The target is a BLUF domain-containing protein from Methyloversatilis thermotolerans, possibly one domain of a longer chain. BLUF domains typically use a flavin to sense blue light.

Target sequence: MIPYQLIYTSTLAPHISPSCVVDIMLASRQKNPERGLTGLLLFDGRHFCQYLEGTRTNVVVMCGLIETDPRHSNFTVLHEGPLLGERLFADWSMAYAPTDGSVFSSFAGLTGPAAVDHLKSLQAALEIEA

Starting minibinder, 65 residues: MSRRRRFVLVLALPSKGGRRISPERLERQLKEQAPELIAQFGFSPEEFEEFADLLLEKAAEDERQ

A model of the two together, with the target as the first chain:
């Protein structure tokens, strides 16, 4: 069965504190493994970018739940479709990395597989070896 | 005052490769960067402690693998 992939961006809602990320971290520890979802979530206190992969059903259902989450707005799918190739992510983990502030503007105008390729490059560039 | 460093949170591990950080290094990093993290993400003291605990717990789990 071919996995499905989806990447979206969004913005933290005006009335929501960016500290809500702690609740997101707690939820991701519990829900994503049970749903067979892997991926990447980026957040800088204002903007979200998330990539999801898994079965089509699980990705689509989770996407619907995320889209209606009142903690963010301007939900925009940059790409979705069959994942041609291996899964990009094995598990969920938690980290943070320094940034020059251009992470989210660097997605401007990207759609389709190019958006996924860009996310992979950003994730690799943001990794820090201790 | 110089500009504060900005951070991005990353929730994921790649299928192959990916960074690992020891819990000891992460704890030192969190102590040094706490003011910037608190300011950027608007953490209360309790929220920052929970944020740090989640990161440290995951780093310890990853080290055991």
């Amino acid at each position: 069965m071919i996995p499905y992939q989806l990447i979206y961006t969004s913005t933290l809602a005006p009335h929501i504190s960016p500290s809500c990320v702690v609740d997101i971290m707690l939820a991701s520890r519990q829900k994503n493994p049970e749903r067979g979802l892997t991926g990447l979530l980026l957040f800088d206190g204002r903007h979200f970018c998330q990539y999801l992969e898994g079965t089509r059903t699980n990705v689509v259902v989770m996407c619907g739940l995320i889209e209606t989450d009142p903690r963010h707005s301007n939900f925009t799918v940059l790409h979705e479709g069959p994942l041609l190739g291996e899964r990009l992510f094995a598990d969920w983990s938690m980290a943070y990395a320094p940034t020059d502030g251009s992470v989210f503007s660097s997605f401007a105008g990207l759609t389709g597989p190019a958006a996924v390729d860009h996310l992979k490059s950003l994730q690799a560039a943001l990794e820090i070896e201790a | 005052m110089s500009r504060r460093r900005r951070f991005v949170l990353v929730l994921a591990l790649p299928s192959k490769g990916g960074r690992r950080i020891s819990p000891e290094r992460l704890e030192r990093q969190l102590k040094e960067q706490a003011p910037e993290l608190i300011a950027q993400f608007g953490f209360s003291p309790e929220e920052f402690e929970e944020f740090a605990d989640l990161l440290l717990e995951k780093a310890a789990e990853d080290e055991r693998q």

The site spans two target strands, Gly39 to Phe43 and Met94 to Pro98, their adjoining loops, a helical face bearing Val21, Val22 and Met25, and the C-terminal tail. The binder lays a strand between the two target strands and sets two helices alongside. All structures and binding outcomes here are predictions from modelled complexes, not measurements.

## Round 1: Asp62Asn

Asp62Asn improves predicted affinity and is carried forward. In the binder's second helix, both side chains hydrogen-bond to target Ser93, but asparagine drops the negative charge. A neutral amide may sit better near the target's acidic Asp91 and tail, though the contacts do not establish this.

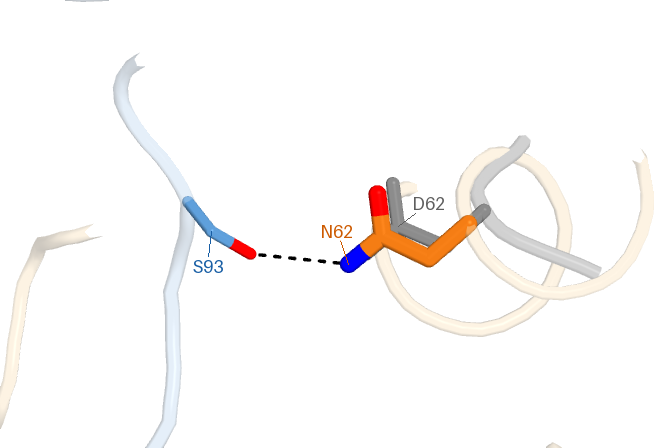
Asp62Asn beside target Ser93, with the old side chain gray, the new one orange and target residues blue. Each close-up shows one of several predicted models, with close polar atoms joined by dashes; a bond that most other predictions lack is treated as absent in the text.

## Round 2: Leu26Val and Phe51Leu

Carrying Leu26Val and Phe51Leu, the modelled complex appears far less stable than the best design so far. Position 26, in the first helix, gives up a glancing contact with target Tyr96, while position 51, in the second, still meets Met25. Binder Leu13 loses its backbone hydrogen bonds to target Ala90 and Asp91. The smaller side chains may loosen the binder's packing, but their effects cannot be separated.

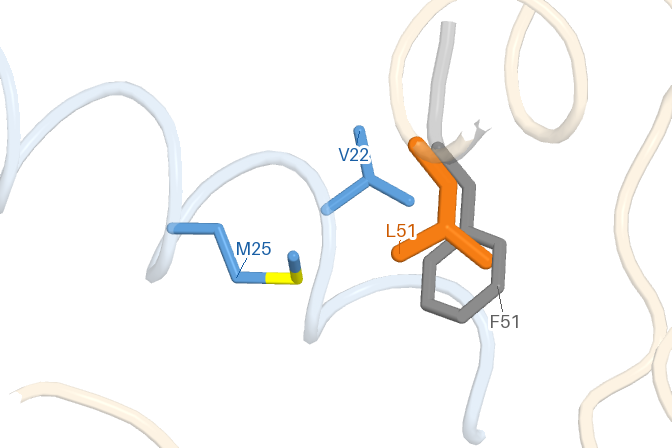
Phe51Leu with target Val22 and Met25.

## Round 3: Arg5Ser

The predicted affinity of the Arg5Ser variant comes out about even with the best design so far, which is retained. In the binder's N-terminal loop, arginine has no persistent partner, whereas serine hydrogen-bonds to target Asp44. Binder Phe7 meanwhile leaves target Pro98, perhaps cancelling the gain.

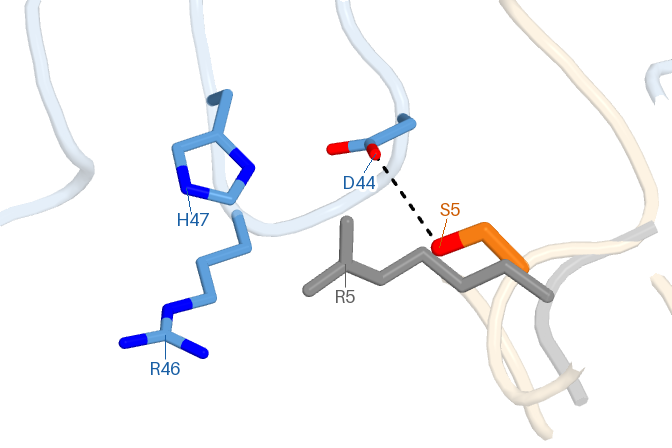
Arg5Ser with target Asp44, Arg46 and His47.

## Round 4: Phe51Gln

Phe51Gln brings a large loss in predicted affinity. The binder's phenylalanine rests on target Met25; glutamine instead hydrogen-bonds to Tyr96, which loses its bond to binder Gln29. A polar amide is probably a poor substitute for a ring in this greasy patch.

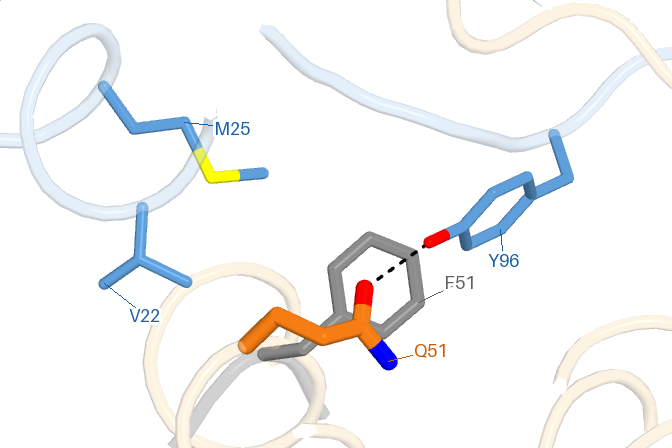
Phe51Gln with target Val22, Met25 and Tyr96.

## Round 5: Gln33Pro

The expected effect of Gln33Pro on affinity is strongly detrimental. From the first helix, glutamine lies against target Tyr96 and hydrogen-bonds to it. Proline does neither, and binder Gln29 also loses its bond to that tyrosine. Lacking a backbone NH, proline may additionally distort the helix.

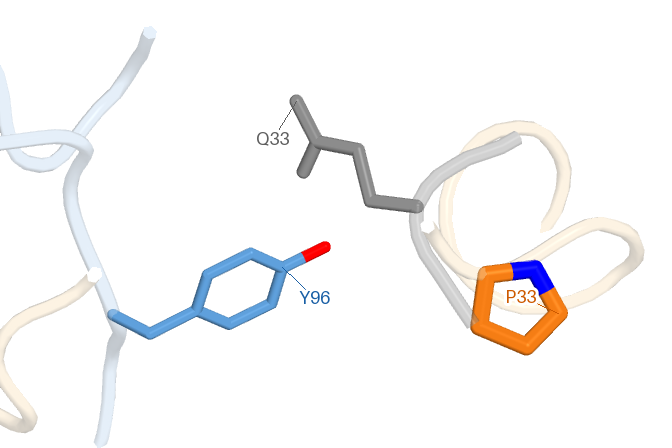
Gln33Pro beside target Tyr96.

## Round 6: Gln40Tyr

Gln40Tyr compromises predicted affinity. Late in the first helix, tyrosine keeps glutamine's hydrogen bond to the backbone of target Asp44 and adds packing there. However, binder Val8 leaves target Thr99, and binder Leu13 loses its backbone bonds to Ala90 and Asp91, suggesting that the ring shifts the binder's seating.

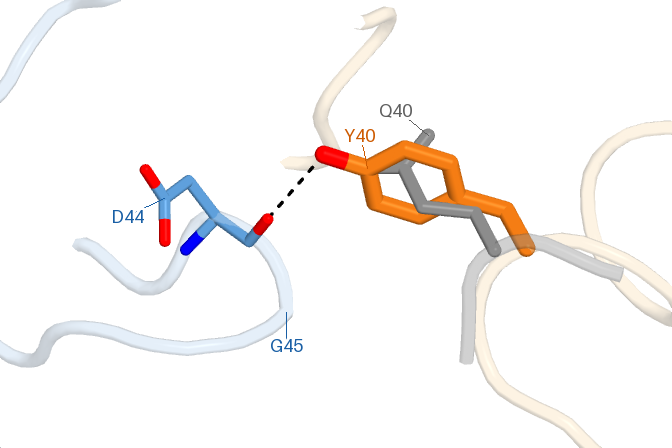
Gln40Tyr with target Asp44 and Gly45.

## Round 7: Ala12Gly

With Ala12Gly, the modelled complex appears more stable, and this becomes the best design so far. Just beyond the binder's strand, glycine keeps the backbone hydrogen bond to target Ser93 but gives up alanine's contacts with Leu40 and Phe89. Lost contacts do not explain a gain; glycine may relieve crowding or let the backbone turn more easily.

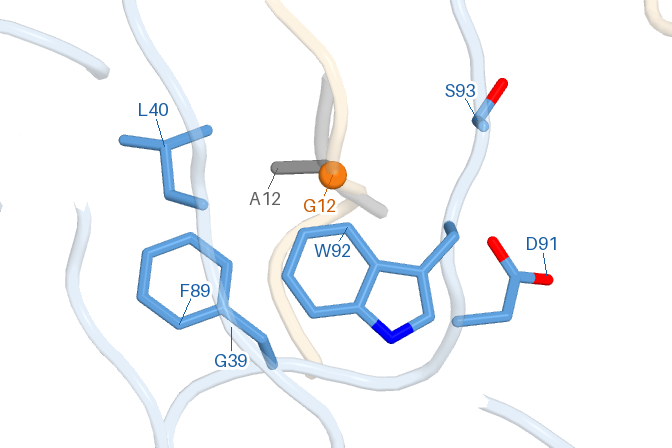
Ala12Gly with target Leu40, Phe89 and Ser93.

## Round 8: Gly42Asn

The Gly42Asn variant comes out roughly level in predicted affinity and is not kept. In the loop between the binder's helices, glycine only grazes the target, while asparagine hydrogen-bonds to Ser17 and touches Pro18. At this edge of the site, a new bond may merely replace one with water.

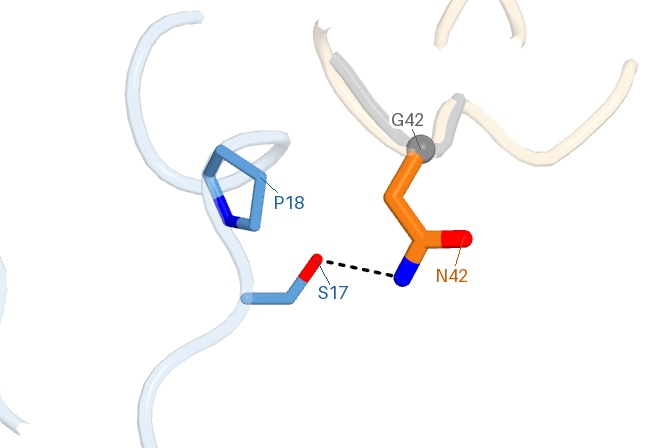
Gly42Asn with target Ser17 and Pro18.

## Round 9: Gly12Pro and Leu37Phe

Gly12Pro with Leu37Phe gives a large predicted loss in affinity. No reliable bound arrangement emerges, so the new contacts are unknown. Proline could disturb the backbone bond from position 12 to target Ser93, and phenylalanine could crowd Tyr96, which Leu37 touches from the first helix. Either or both may be responsible.

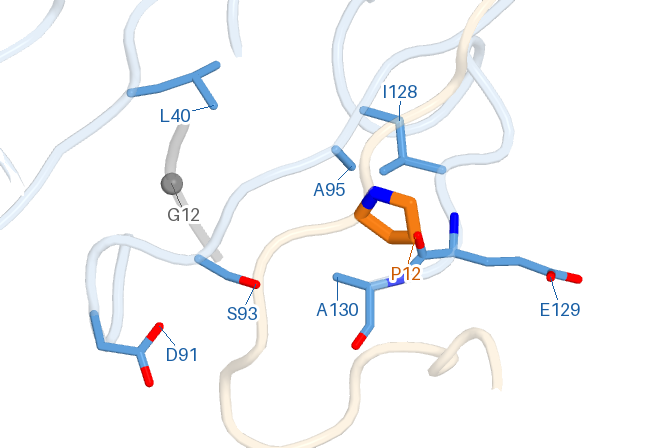
Gly12Pro overlaid on the earlier pose, with target Leu40, Asp91 and Ser93.

## Round 10: Leu11Pro and Arg25Glu

Together, Leu11Pro and Arg25Glu are expected to be highly detrimental to affinity. The model cannot place this binder with confidence. Leu11, on the binder's strand, contacts target Met25, Leu41 and Trp92 and bonds to the Leu41 backbone, a pairing that proline suits poorly. Arg25, in the first helix, forms a salt bridge with target Glu129, which glutamate would repel. Neither edit can be singled out.

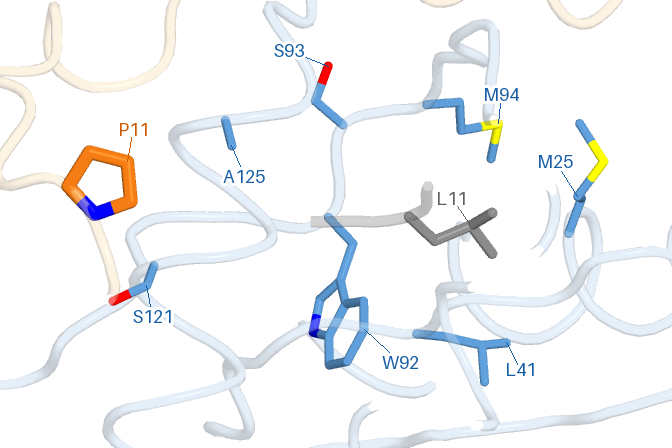
Leu11Pro overlaid on the earlier pose, with target Met25, Leu41 and Trp92.

## Round 11: Val8Asn

Val8Asn severely compromises predicted affinity. The binder's valine nestles among target Leu42, Ala97, Thr99 and Leu126, with its backbone bonded to Ala97. The variant has no dependable pose, plausibly because asparagine favors strands less and brings a polar group into mostly nonpolar surroundings.

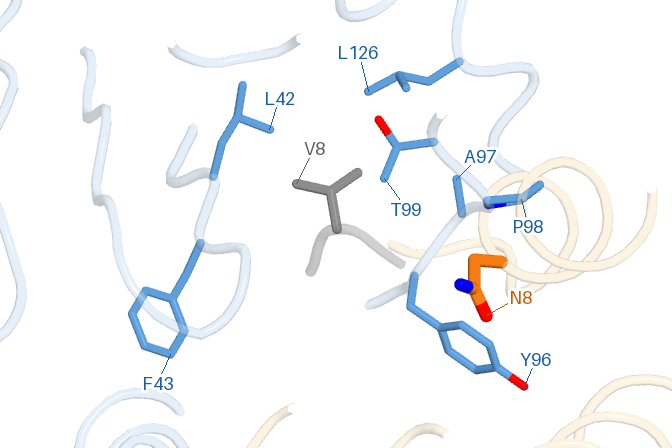
Val8Asn overlaid on the earlier pose, with target Leu42, Ala97 and Leu126.

## Round 12: Gly12Asn

Carrying Gly12Asn, the modelled complex appears much less stable. Glycine's backbone bonds to target Ser93, but with asparagine the binder's placement becomes uncertain. Since alanine is accommodated and glycine does better, this position probably has little room for a side chain.

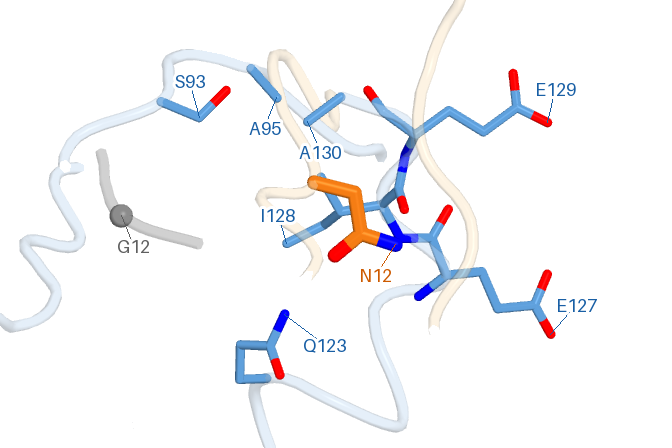
Gly12Asn overlaid on the earlier pose, with target Ser93, Ala95 and Ile128.

## Round 13: Gln29Met

The predicted affinity of the Gln29Met variant falls behind the best design so far. From the binder's first helix, glutamine both packs against target Tyr96 and hydrogen-bonds to it, whereas methionine only brushes it. The lengths are similar, so the missing polar tip likely matters.

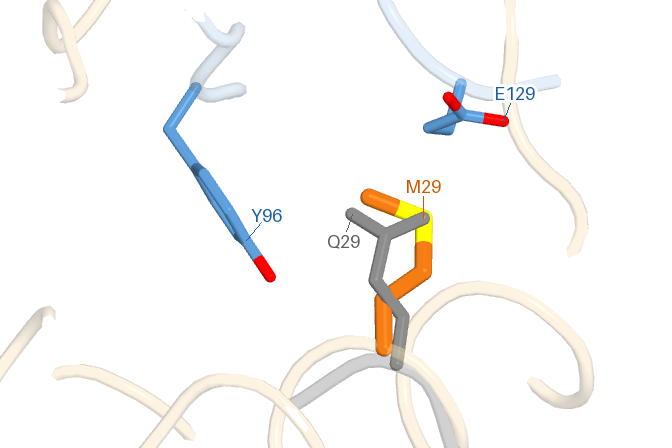
Gln29Met with target Tyr96 and Glu129.

## Round 14: Leu11Tyr

Leu11Tyr produces a large loss in predicted affinity. Tyrosine keeps the backbone bond to target Leu41, reaches further to Ser28 and Arg29, and hydrogen-bonds to the latter's backbone. Yet binder Phe51 and Leu54 both lose target Met25. The bulkier ring seems to push the second helix away, outweighing its added contacts.

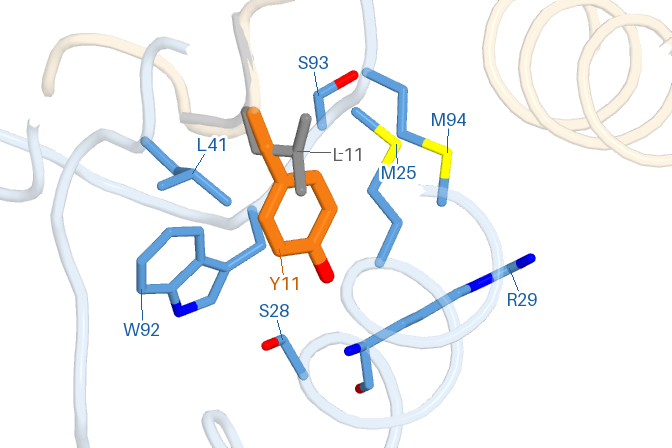
Leu11Tyr with target Met25, Ser28, Arg29 and Trp92.

## Round 15: Arg5Ser and Gln29Arg

The expected effect of Arg5Ser with Gln29Arg on affinity is beneficial, and both are carried forward. Binder Ser5 hydrogen-bonds to the side chain and backbone of target Asp44. Binder Arg29 preserves glutamine's packing and hydrogen bond with target Tyr96 and adds a salt bridge to Glu129. Arg5Ser alone was neutral, which hints at a role for the salt bridge, but that test used an earlier design and Gln29Arg is never tried alone.

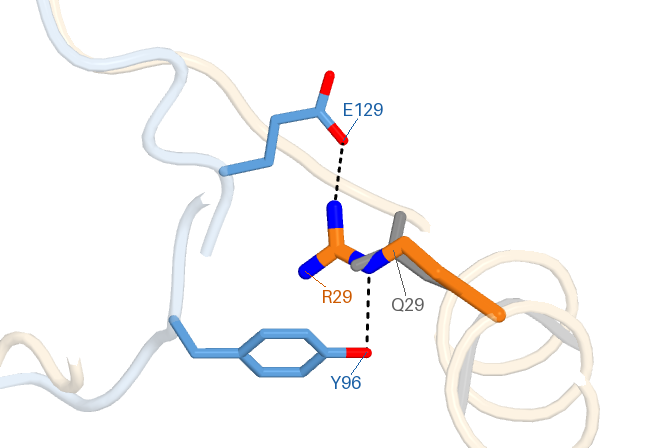
Gln29Arg with target Tyr96 and Glu129.

## Round 16: Ser15Trp and Ala39Glu

Ser15Trp with Ala39Glu leaves predicted affinity essentially unaltered, and neither is kept. In the loop after the binder's strand, serine's hydrogen bonds to the backbone of target Arg87 and Leu88 give way to tryptophan's packing on Phe89 and Gln123, perhaps an even trade. Position 39, in the first helix, has no lasting target contact in either form.

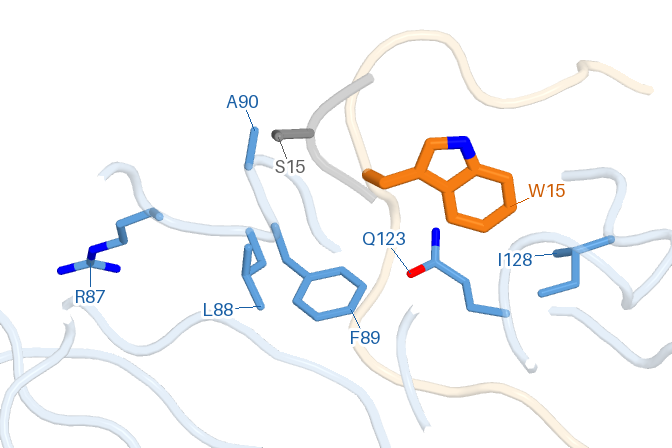
Ser15Trp with target Arg87, Leu88, Phe89 and Gln123.

## Round 17: Phe41Leu

With Phe41Leu, the modelled complex appears far less stable. At the end of the first helix, the binder's phenylalanine lies against target Phe43, Asp44 and Gly45, while its backbone bonds to Ser19. Leucine yields no trustworthy pose, suggesting that this surface needs the broad, flat ring.

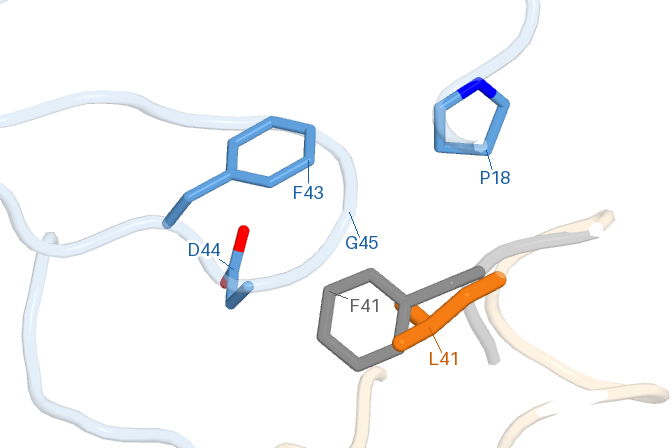
Phe41Leu overlaid on the earlier pose, with target Phe43, Asp44 and Gly45.

## What the target asks of a binder

The best design overall comes from round 15 and carries Arg5Ser, Ala12Gly, Gln29Arg and Asp62Asn. Its modelled interface is confident, and its predicted binding is far better than that of the starting design.

Final sequence: MSRRSRFVLVLGLPSKGGRRISPERLERRLKEQAPELIAQFGFSPEEFEEFADLLLEKAAENERQ

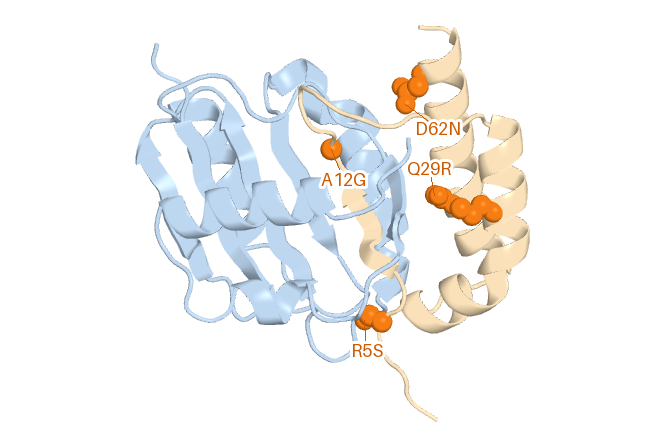
The final complex, with the target pale blue, the binder pale orange and side chains that differ from the start as orange spheres.

The predictions favor a binder strand whose backbone pairs with target Leu41 and Phe43 on one side and Ala95 and Ala97 on the other. It wants compact hydrophobic side chains, with valine at binder position 8 and leucine at 11, followed by glycine at 12.

Around this strand, the models favor phenylalanine at binder position 41, against target Phe43 to Gly45, and at 51, against target Met25. Target Tyr96 is best served by long, hydrogen-bonding side chains at binder positions 29 and 33. Arginine at 29 also reaches target Glu129 and is favored in combination with serine at 5, while neutral asparagine is preferred to aspartate at 62.

The predictions argue against polar replacements at binder positions 8 and 51, extra bulk at 11, 12 and 40, and proline in the strand or first helix. Added contacts at the rim bring little predicted benefit by themselves, and those that come with a loss of central packing or backbone pairing are best avoided.